The target was a gamma-butyrobetaine hydroxylase-like N-terminal domain-containing protein.

Target sequence: MPAEEAPKPADLTVDKTARELRIAWAGGRKSVFGFDYLSAMCPCANCRDKRAERERNPLAVLTGPTGPAVLDGASMVGRYAIQFAWRGGCKMGIYSFDYLYEIDPQRARESLAAEEDEK

Starting antibody Fv, with heavy (HC) and light (LC) chains each numbered sequentially: VH: QVQLVQSGAEVKKPGASVKVSCKASGYTFTEHQINWVRQATGQGLEWMGWMDILFGLTGYAQKFQGRVTMTRNTSISTAYMELSSLRSEDTAVYYCARGFYDEDSYYDAGMDVWGQGTTVTVSS VL: QSVLTQPPSVSAAPGQKVTISCSGSSSNRGDGLMYWYQQLPGTAPKLLIYSNNKRPSGIPDRFSGSKSGTSATLGITGLQTGDEADYYCGTLDISGGVQNVFGGGTKLTVL

Folding the sequences together gives this model.
Amino acid sequence: MPAEEAPKPADLTVDKTARELRIAWAGGRKSVFGFDYLSAMCPCANCRDKRAERERNPLAVLTGPTGPAVLDGASMVGRYAIQFAWRGGCKMGIYSFDYLYEIDPQRARESLAAEEDEK
Amino acid sequence: QVQLVQSGAEVKKPGASVKVSCKASGYTFTEHQINWVRQATGQGLEWMGWMDILFGLTGYAQKFQGRVTMTRNTSISTAYMELSSLRSEDTAVYYCARGFYDEDSYYDAGMDVWGQGTTVTVSS
Amino acid sequence: QSVLTQPPSVSAAPGQKVTISCSGSSSNRGDGLMYWYQQLPGTAPKLLIYSNNKRPSGIPDRFSGSKSGTSATLGITGLQTGDEADYYCGTLDISGGVQNVFGGGTKLTVL
């Protein structure tokens, strides 16, 4: 299924000291993404394949960077996405704002809390 | 009308730096990226990088990484490109160009408005 | 390092049709969209075609673009002497980061 269409980003901060991306969306919602989470959720085909293989085979030997994710750079792509380059990791991920809105962990937690309240 | 007006020609010695300005008018400056492209005499176009004006994020061409710095001053709708450690091979016309967007897809749609160009001559 | 290859020159008579090709390599894999620019002598480039086949406002429909696989084509019909210029294709390349890439350019001579 295609991702829910995100509101327009109104403000965007890449904070290397706090190690997070902060987005303020039109309409007032704010999202915070830690760098470790962003790196783990890279949307490129290779990173998606690695995540899928890990889920299929928990004993798989994974190669790649260890330790906390370190951001080498961030660049806007048009008006629809931001590209992150991870030191010793993936540099090909294009994170659309629709995708970032979809993977916002606070939205997932709010949805789960709302379902539990209904019971 | 939408317009980009660049600073005047520069003559520099090898090892110096140059900073070219690009003043935008006729549109909301923060709503578009600014690209920098150069062209040596009789040669093709060479992309140097771009800057998202709203958020201040930059993407530089690999060839220029470490030598180029792109900045802006939104209060005067002006973008800047600074190239350091100049060599004779940097002699070129330098253009700023406004990023354009496909309204149906939100993808980059090239560069729709270009400045008049700034000639930088590096004499050895 | 993406490479876009264009013929160095083409020529045709006024009123004729000409096409200019632009061939990519597998390393040119971005969003796959091609752009075309016209550069008249002594002037800055001008956007002619974006998103493979779309024209910005003010570009007459005698300019057209198409793309098949990694190859793109600019078509110009009803050639005029004022069409004599250099023509560049361009694309985004996302290998190793987001990079704009231009072809080497094609000089159109109208005889």

All structures and shifts in binding described here were computed, and none was measured.

## Round 1: CDR-H2 and CDR-L3

HC p.Leu54Lys + LC p.Val98Ala gave a better predicted binder than the starting design and became the current lead. HC Leu54 had made no lasting contact, whereas lysine grazed target Pro9 and Ala10. LC Val98 had rested against target Gln83, and the smaller alanine only brushed Gln83 and Val77. Lysine may have suited an exposed rim better than leucine, but such faint contacts did not explain the gain or show which change caused it.

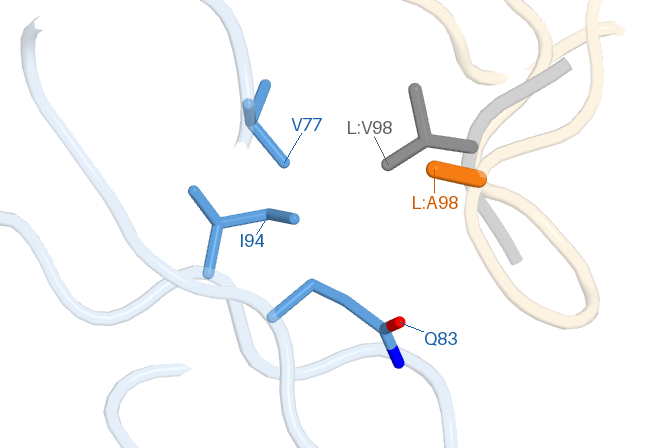
LC p.Val98Ala beside target Val77, Gln83 and Ile94, with the old side chain gray, the new one orange and target residues blue. Only one of the repeated predictions is pictured each time, with dashes for its possible hydrogen bonds; the text goes by what most predictions agree on, which may be fewer bonds.

## Round 2: CDR-H2 and CDR-H3

With HC p.Trp50Asp + HC p.Tyr101Glu, the design was a far poorer predicted binder, and neither change was kept. In the current lead, HC Trp50 lightly touched target Ser75 and Met76, while HC Tyr101 lay against target Gly78 and Arg79. The variant could not be placed reliably on the target. Trading broad rings for carboxylates probably removed packing surface and added charges that were costly to bury, even with an arginine nearby.

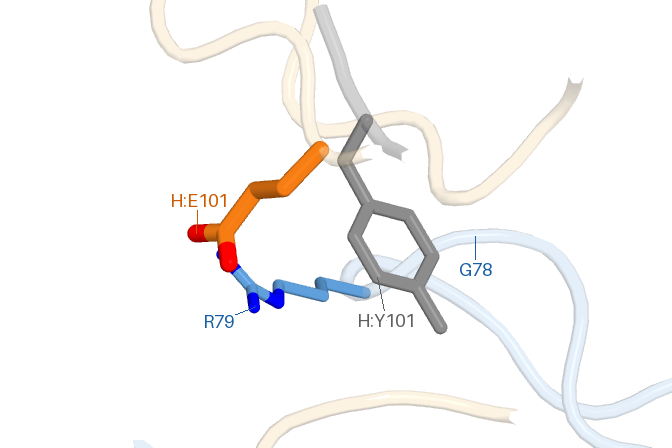
HC p.Tyr101Glu near target Gly78 and Arg79, with the variant overlaid on the earlier design's pose.

## Round 3: CDR-H2 and CDR-H3

HC p.Leu57Phe + HC p.Phe100Leu + HC p.Tyr106Pro produced a much poorer predicted binder and was set aside. HC Leu57 had packed against target Met76, and HC Phe100 had no consistent target contact. HC Tyr106 had leaned on target Arg79, their backbones sharing a hydrogen bond. The variant's binding geometry was uncertain, so crowding by phenylalanine and a reshaped CDR-H3 were only possible explanations.

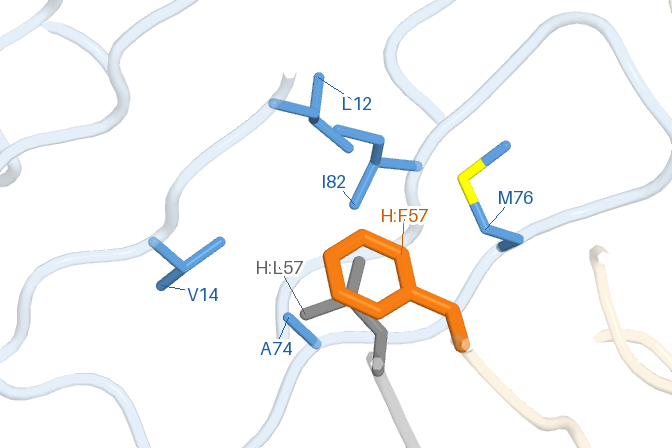
HC p.Leu57Phe among target Leu12, Val14, Ala74, Met76 and Ile82.

## Round 4: CDR-H2

The pair HC p.Lys54Leu + HC p.Phe55Tyr made a poorer predicted binder, so the current lead stood. HC Lys54 had only skimmed target Pro9 and Ala10, but HC Phe55 had nestled against target Asp11, Leu12 and Met76. No dependable model of the new complex emerged. A tyrosine hydroxyl may have fitted this partly hydrophobic patch badly, although the return to leucine could also have contributed.

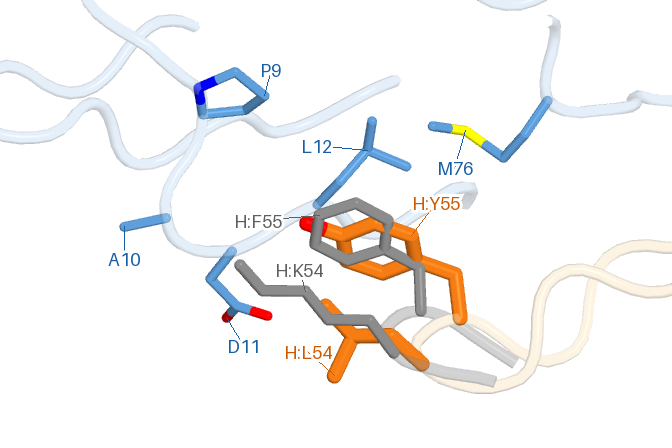
HC p.Lys54Leu + HC p.Phe55Tyr with target Pro9, Ala10, Asp11, Leu12 and Met76.

## Round 5: CDR-H3

Tried alone, HC p.Tyr106Pro yielded a comparable predicted binder and was not adopted. Proline, which lacks a backbone NH, gave up tyrosine's hydrogen bond and packing with target Arg79 and settled against target Tyr80. HC Tyr107 shifted from Tyr80 to target Val77, Ala81 and Ile94, and HC His32 lost its hydrogen bond to Arg79. The new packing apparently offset the losses, suggesting that proline alone had not caused the drop in round 3.

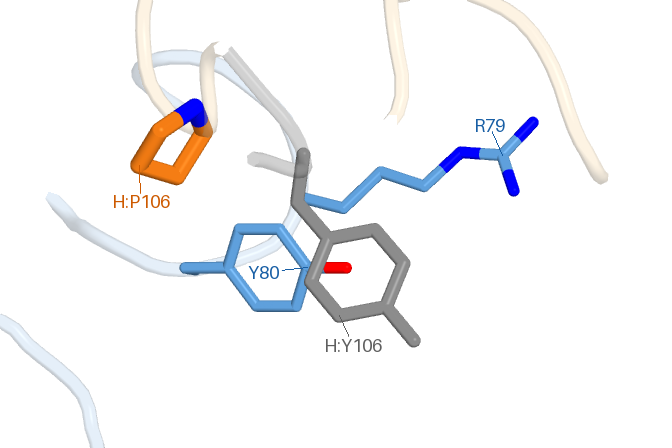
HC p.Tyr106Pro next to target Arg79 and Tyr80.

## Round 6: CDR-H1

HC p.Gln33Ala left predicted binding about the same, and glutamine stayed. Its hydrogen bond to the backbone of target Met76 vanished, and alanine made no steady contact. Hydrogen bonds from HC His32 and Tyr106 to target Arg79 also went, as did HC Tyr101's packing on target Gly78. In possible compensation, HC Asp108 formed a salt bridge with Arg79, while HC Tyr106 and Tyr107 met target Tyr80 and Val77, respectively.

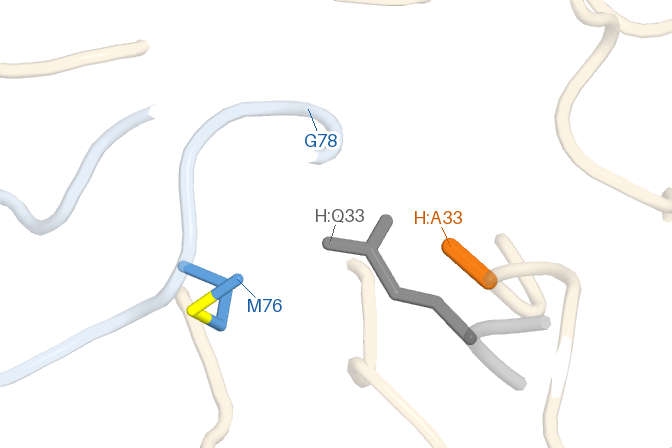
HC p.Gln33Ala beside target Met76 and Gly78.

## Round 7: CDR-H3

The change HC p.Tyr106Arg made a better predicted binder, which took over as the current lead. Tyrosine's packing and backbone hydrogen bond with target Arg79 gave way to a salt bridge with target Glu5. The reach and positive charge of arginine plausibly helped by engaging this acidic residue near the target's N terminus.

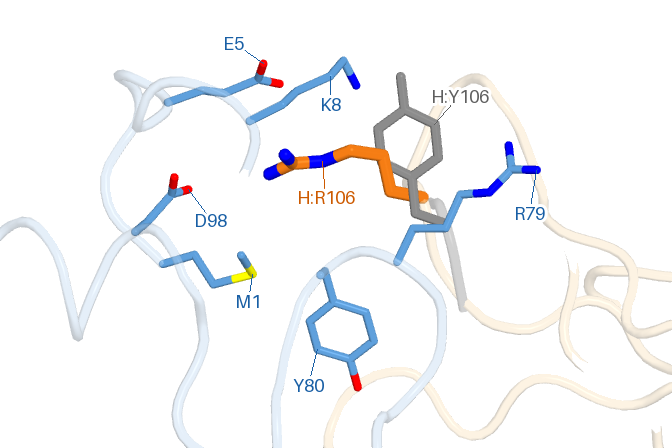
HC p.Tyr106Arg with target residues including Glu5, Arg79 and Tyr80.

## Round 8: CDR-L3

LC p.Gly97Asn resulted in a poorer predicted binder and was dropped. Like glycine, asparagine only grazed target Gln83 and Lys91. Elsewhere, HC Tyr101 gained a hydrogen bond to target Tyr80, so the contacts did not account for the decline. Perhaps the polar amide lost surrounding water without finding a good partner.

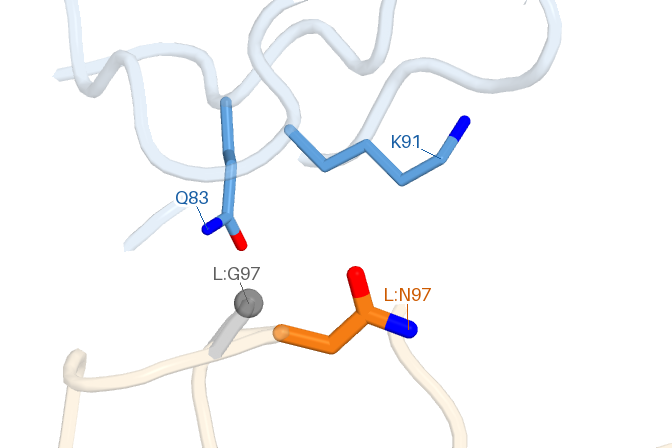
LC p.Gly97Asn near target Gln83 and Lys91.

## Round 9: CDR-H1 and CDR-L3

Combining HC p.Gln33Ala + LC p.Ile94Tyr + LC p.Gly97Leu gave a better predicted binder, and all three changes entered the current lead. Where LC Gly97 had scarcely reached the target, leucine covered target Gly73, Ala74, Gln83 and Ala85. LC Ile94 had packed against the target's own Ile94, whereas tyrosine just brushed target Gln83 and Met92. HC Ala33 again forfeited the hydrogen bond to target Met76.

New hydrogen bonds joined HC Lys54 to the backbone of target Pro9, and the LC Gly96 backbone to target Gln83. HC Leu57 gained packing with target Ile82, while HC Trp50 lost it with target Val77. Leucine's nonpolar bulk seemed to suit a strand surface rich in small residues better than asparagine had, but its contribution was not isolated.

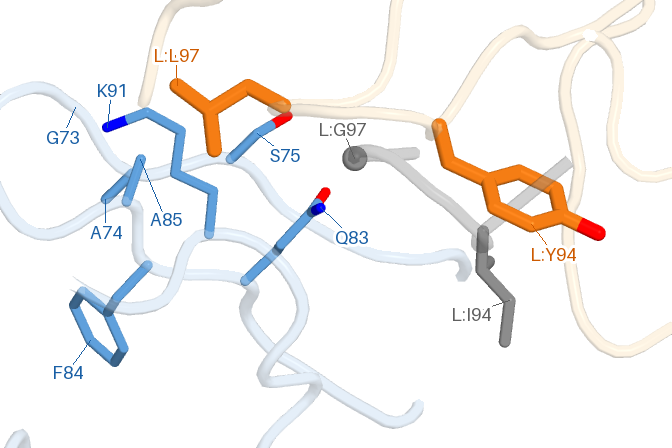
LC p.Ile94Tyr + LC p.Gly97Leu with target residues including Gly73, Ala74, Gln83 and Ala85.

## Round 10: CDR-H2 and CDR-L3

After HC p.Asp52Phe + LC p.Gly96Asp, the design was a better predicted binder and became the current lead. HC Phe52 lay against target Met76 as aspartate had, offering a more natural, nonpolar partner for methionine. LC Asp96 kept the backbone hydrogen bond to target Gln83 and added packing against target Lys91, whose opposite charge may have helped, though no salt bridge appeared. HC Lys54 lost its bond to target Pro9. Either change, or both, could have driven the gain.

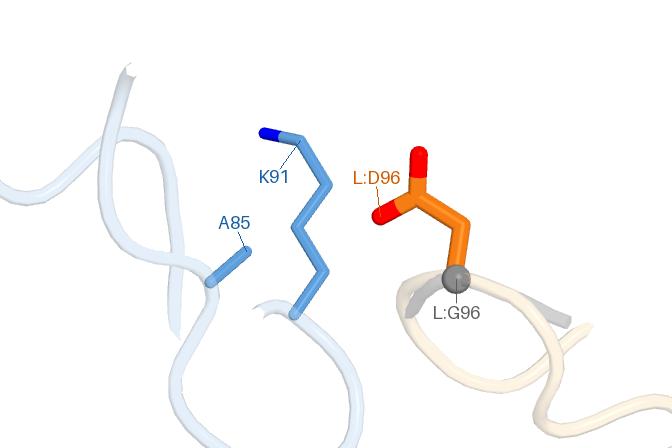
LC p.Gly96Asp beside target Ala85 and Lys91.

## Round 11: CDR-L3

LC p.Asp96Gly + LC p.Leu97Gly led to a poorer predicted binder and was not retained. LC residue 96 lost its hydrogen bond to target Gln83 and most of its contact with Lys91. Leucine's spread across target Gly73, Ala74, Gln83, Phe84 and Ala85 was replaced by a hydrogen bond between the backbones of LC Gly97 and target Lys91.

HC Trp50, Phe52 and Leu57 picked up packing with target Ser75, Arg79 and Ala74, respectively, while HC His32 lost its bond to Arg79. The gains apparently could not make up for a barer and probably more flexible CDR-L3.

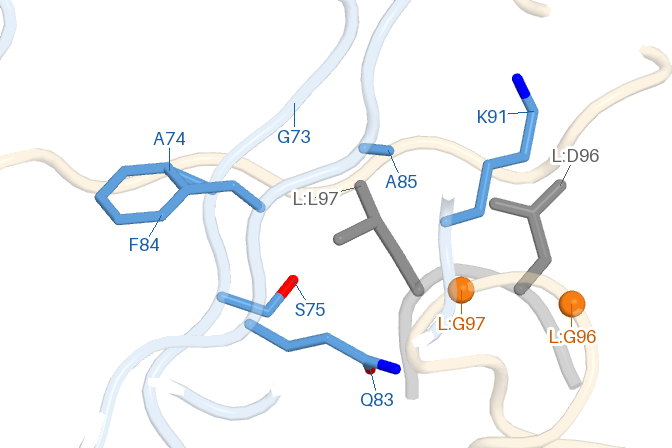
LC p.Asp96Gly + LC p.Leu97Gly with target residues including Ala74, Gln83, Ala85 and Lys91.

## Round 12: CDR-H3 and CDR-L3

HC p.Arg106Pro + LC p.Tyr94Ile + LC p.Asp96Gly was a far poorer predicted binder, leaving the current lead in place. In that lead, HC Arg106 now packed on target Tyr80 and bonded backbone to backbone with Arg79, so the Glu5 salt bridge had not persisted. Proline instead made a backbone hydrogen bond with target Gly78, and HC Asp108 lost its own bond to that residue.

LC Tyr94 had come to rest on target Val77 and Ile94, whereas isoleucine merely skimmed target Met92. LC Gly96 kept the bond to target Gln83 but not the packing against Lys91. Losses in both loops probably added up, and no single change could be blamed.

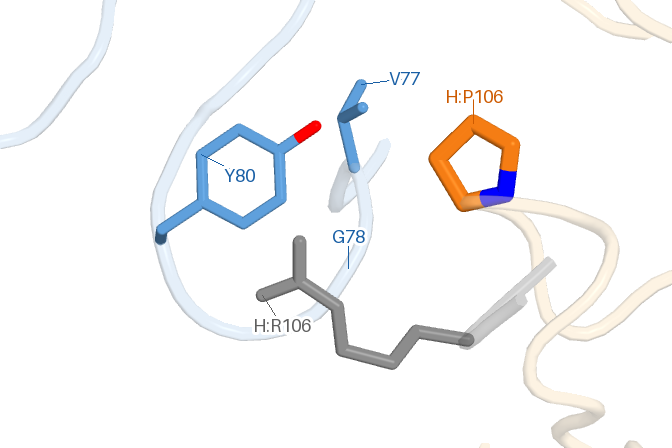
HC p.Arg106Pro near target Val77, Gly78 and Tyr80, with the old binder overlaid on the new pose.

## Round 13: CDR-H1, CDR-H2 and CDR-L3

HC p.His32Arg + HC p.Trp50Asn + LC p.Asp96Ser gave a roughly equivalent predicted binder and was not carried forward. HC Arg32 put a like charge near target Arg79, where histidine had made a hydrogen bond, and HC Glu31 lost its backbone bond there too. HC Asn50 lacked tryptophan's hydrogen bond to target Ser75. LC Ser96 preserved the backbone bond to target Gln83 without packing on Lys91. Although HC Phe52 gained contact with Arg79, the contacts did not readily explain this tolerance.

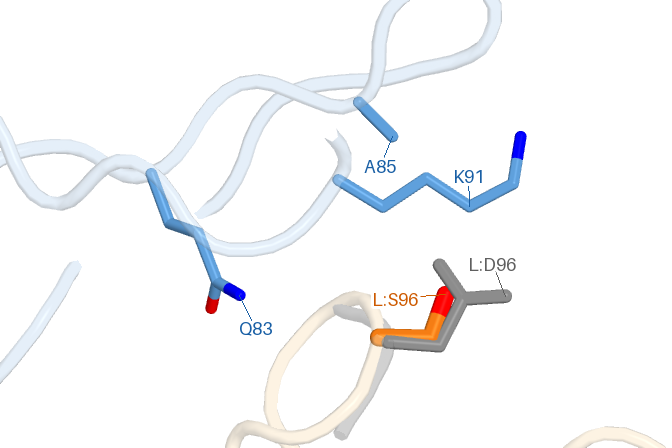
LC p.Asp96Ser beside target Gln83, Ala85 and Lys91.

## Round 14: CDR-L3

With LC p.Tyr94Trp, the design became a poorer predicted binder, so tyrosine was kept. Tryptophan still lay against target Val77 but exchanged target Ile94 for Gln83. LC Leu97 gained contact with target Ser75, while HC Asp108 lost its hydrogen bond to the target Gly78 backbone. The larger ring may have nudged the interface out of alignment.

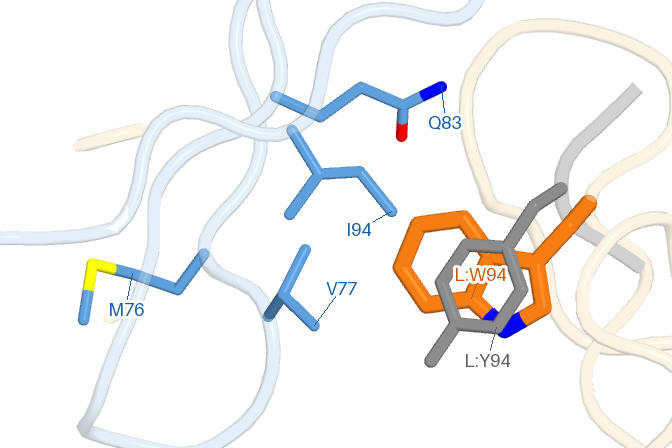
LC p.Tyr94Trp among target Met76, Val77, Gln83 and Ile94.

## What the predictions favored

The round 10 design was the best overall, a far better predicted binder than the start, with a confidently modelled interface. It carried HC p.Gln33Ala + HC p.Asp52Phe + HC p.Leu54Lys + HC p.Tyr106Arg + LC p.Ile94Tyr + LC p.Gly96Asp + LC p.Gly97Leu + LC p.Val98Ala.

Final sequence: VH: QVQLVQSGAEVKKPGASVKVSCKASGYTFTEHAINWVRQATGQGLEWMGWMFIKFGLTGYAQKFQGRVTMTRNTSISTAYMELSSLRSEDTAVYYCARGFYDEDSRYDAGMDVWGQGTTVTVSS VL: QSVLTQPPSVSAAPGQKVTISCSGSSSNRGDGLMYWYQQLPGTAPKLLIYSNNKRPSGIPDRFSGSKSGTSATLGITGLQTGDEADYYCGTLDYSDLAQNVFGGGTKLTVL

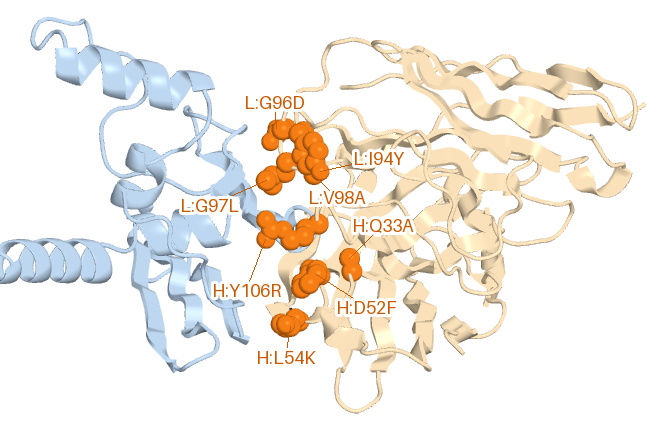
The whole final complex, with the target pale blue, the binder pale orange and side chains that differ from the start as orange spheres.

The predictions favored hydrophobic side chains around target Met76, supplied by HC Phe52, Phe55 and Leu57. At target Gly78 to Tyr80, they favored aromatic packing from HC Tyr101 and Tyr107, arginine at HC 106, and hydrogen bonds from HC Asp108 and, less essentially, HC Glu31 and His32. In CDR-L3, the preferred set was LC Tyr94 against target Val77 and Ile94, LC Asp96 beside target Lys91, and nonpolar LC Leu97 across the strands, with the loop's backbone bonding to target Gln83.

HC 33 tolerated alanine, and HC 32, HC 50 and LC 96 tolerated a joint polar substitution. The predictions argued against asparagine at LC 97, tryptophan at LC 94 and paired glycines at LC 96 and 97. They also disfavored acids at both HC 50 and 101, and the tested combinations that enlarged HC 55 or 57 beside target Met76.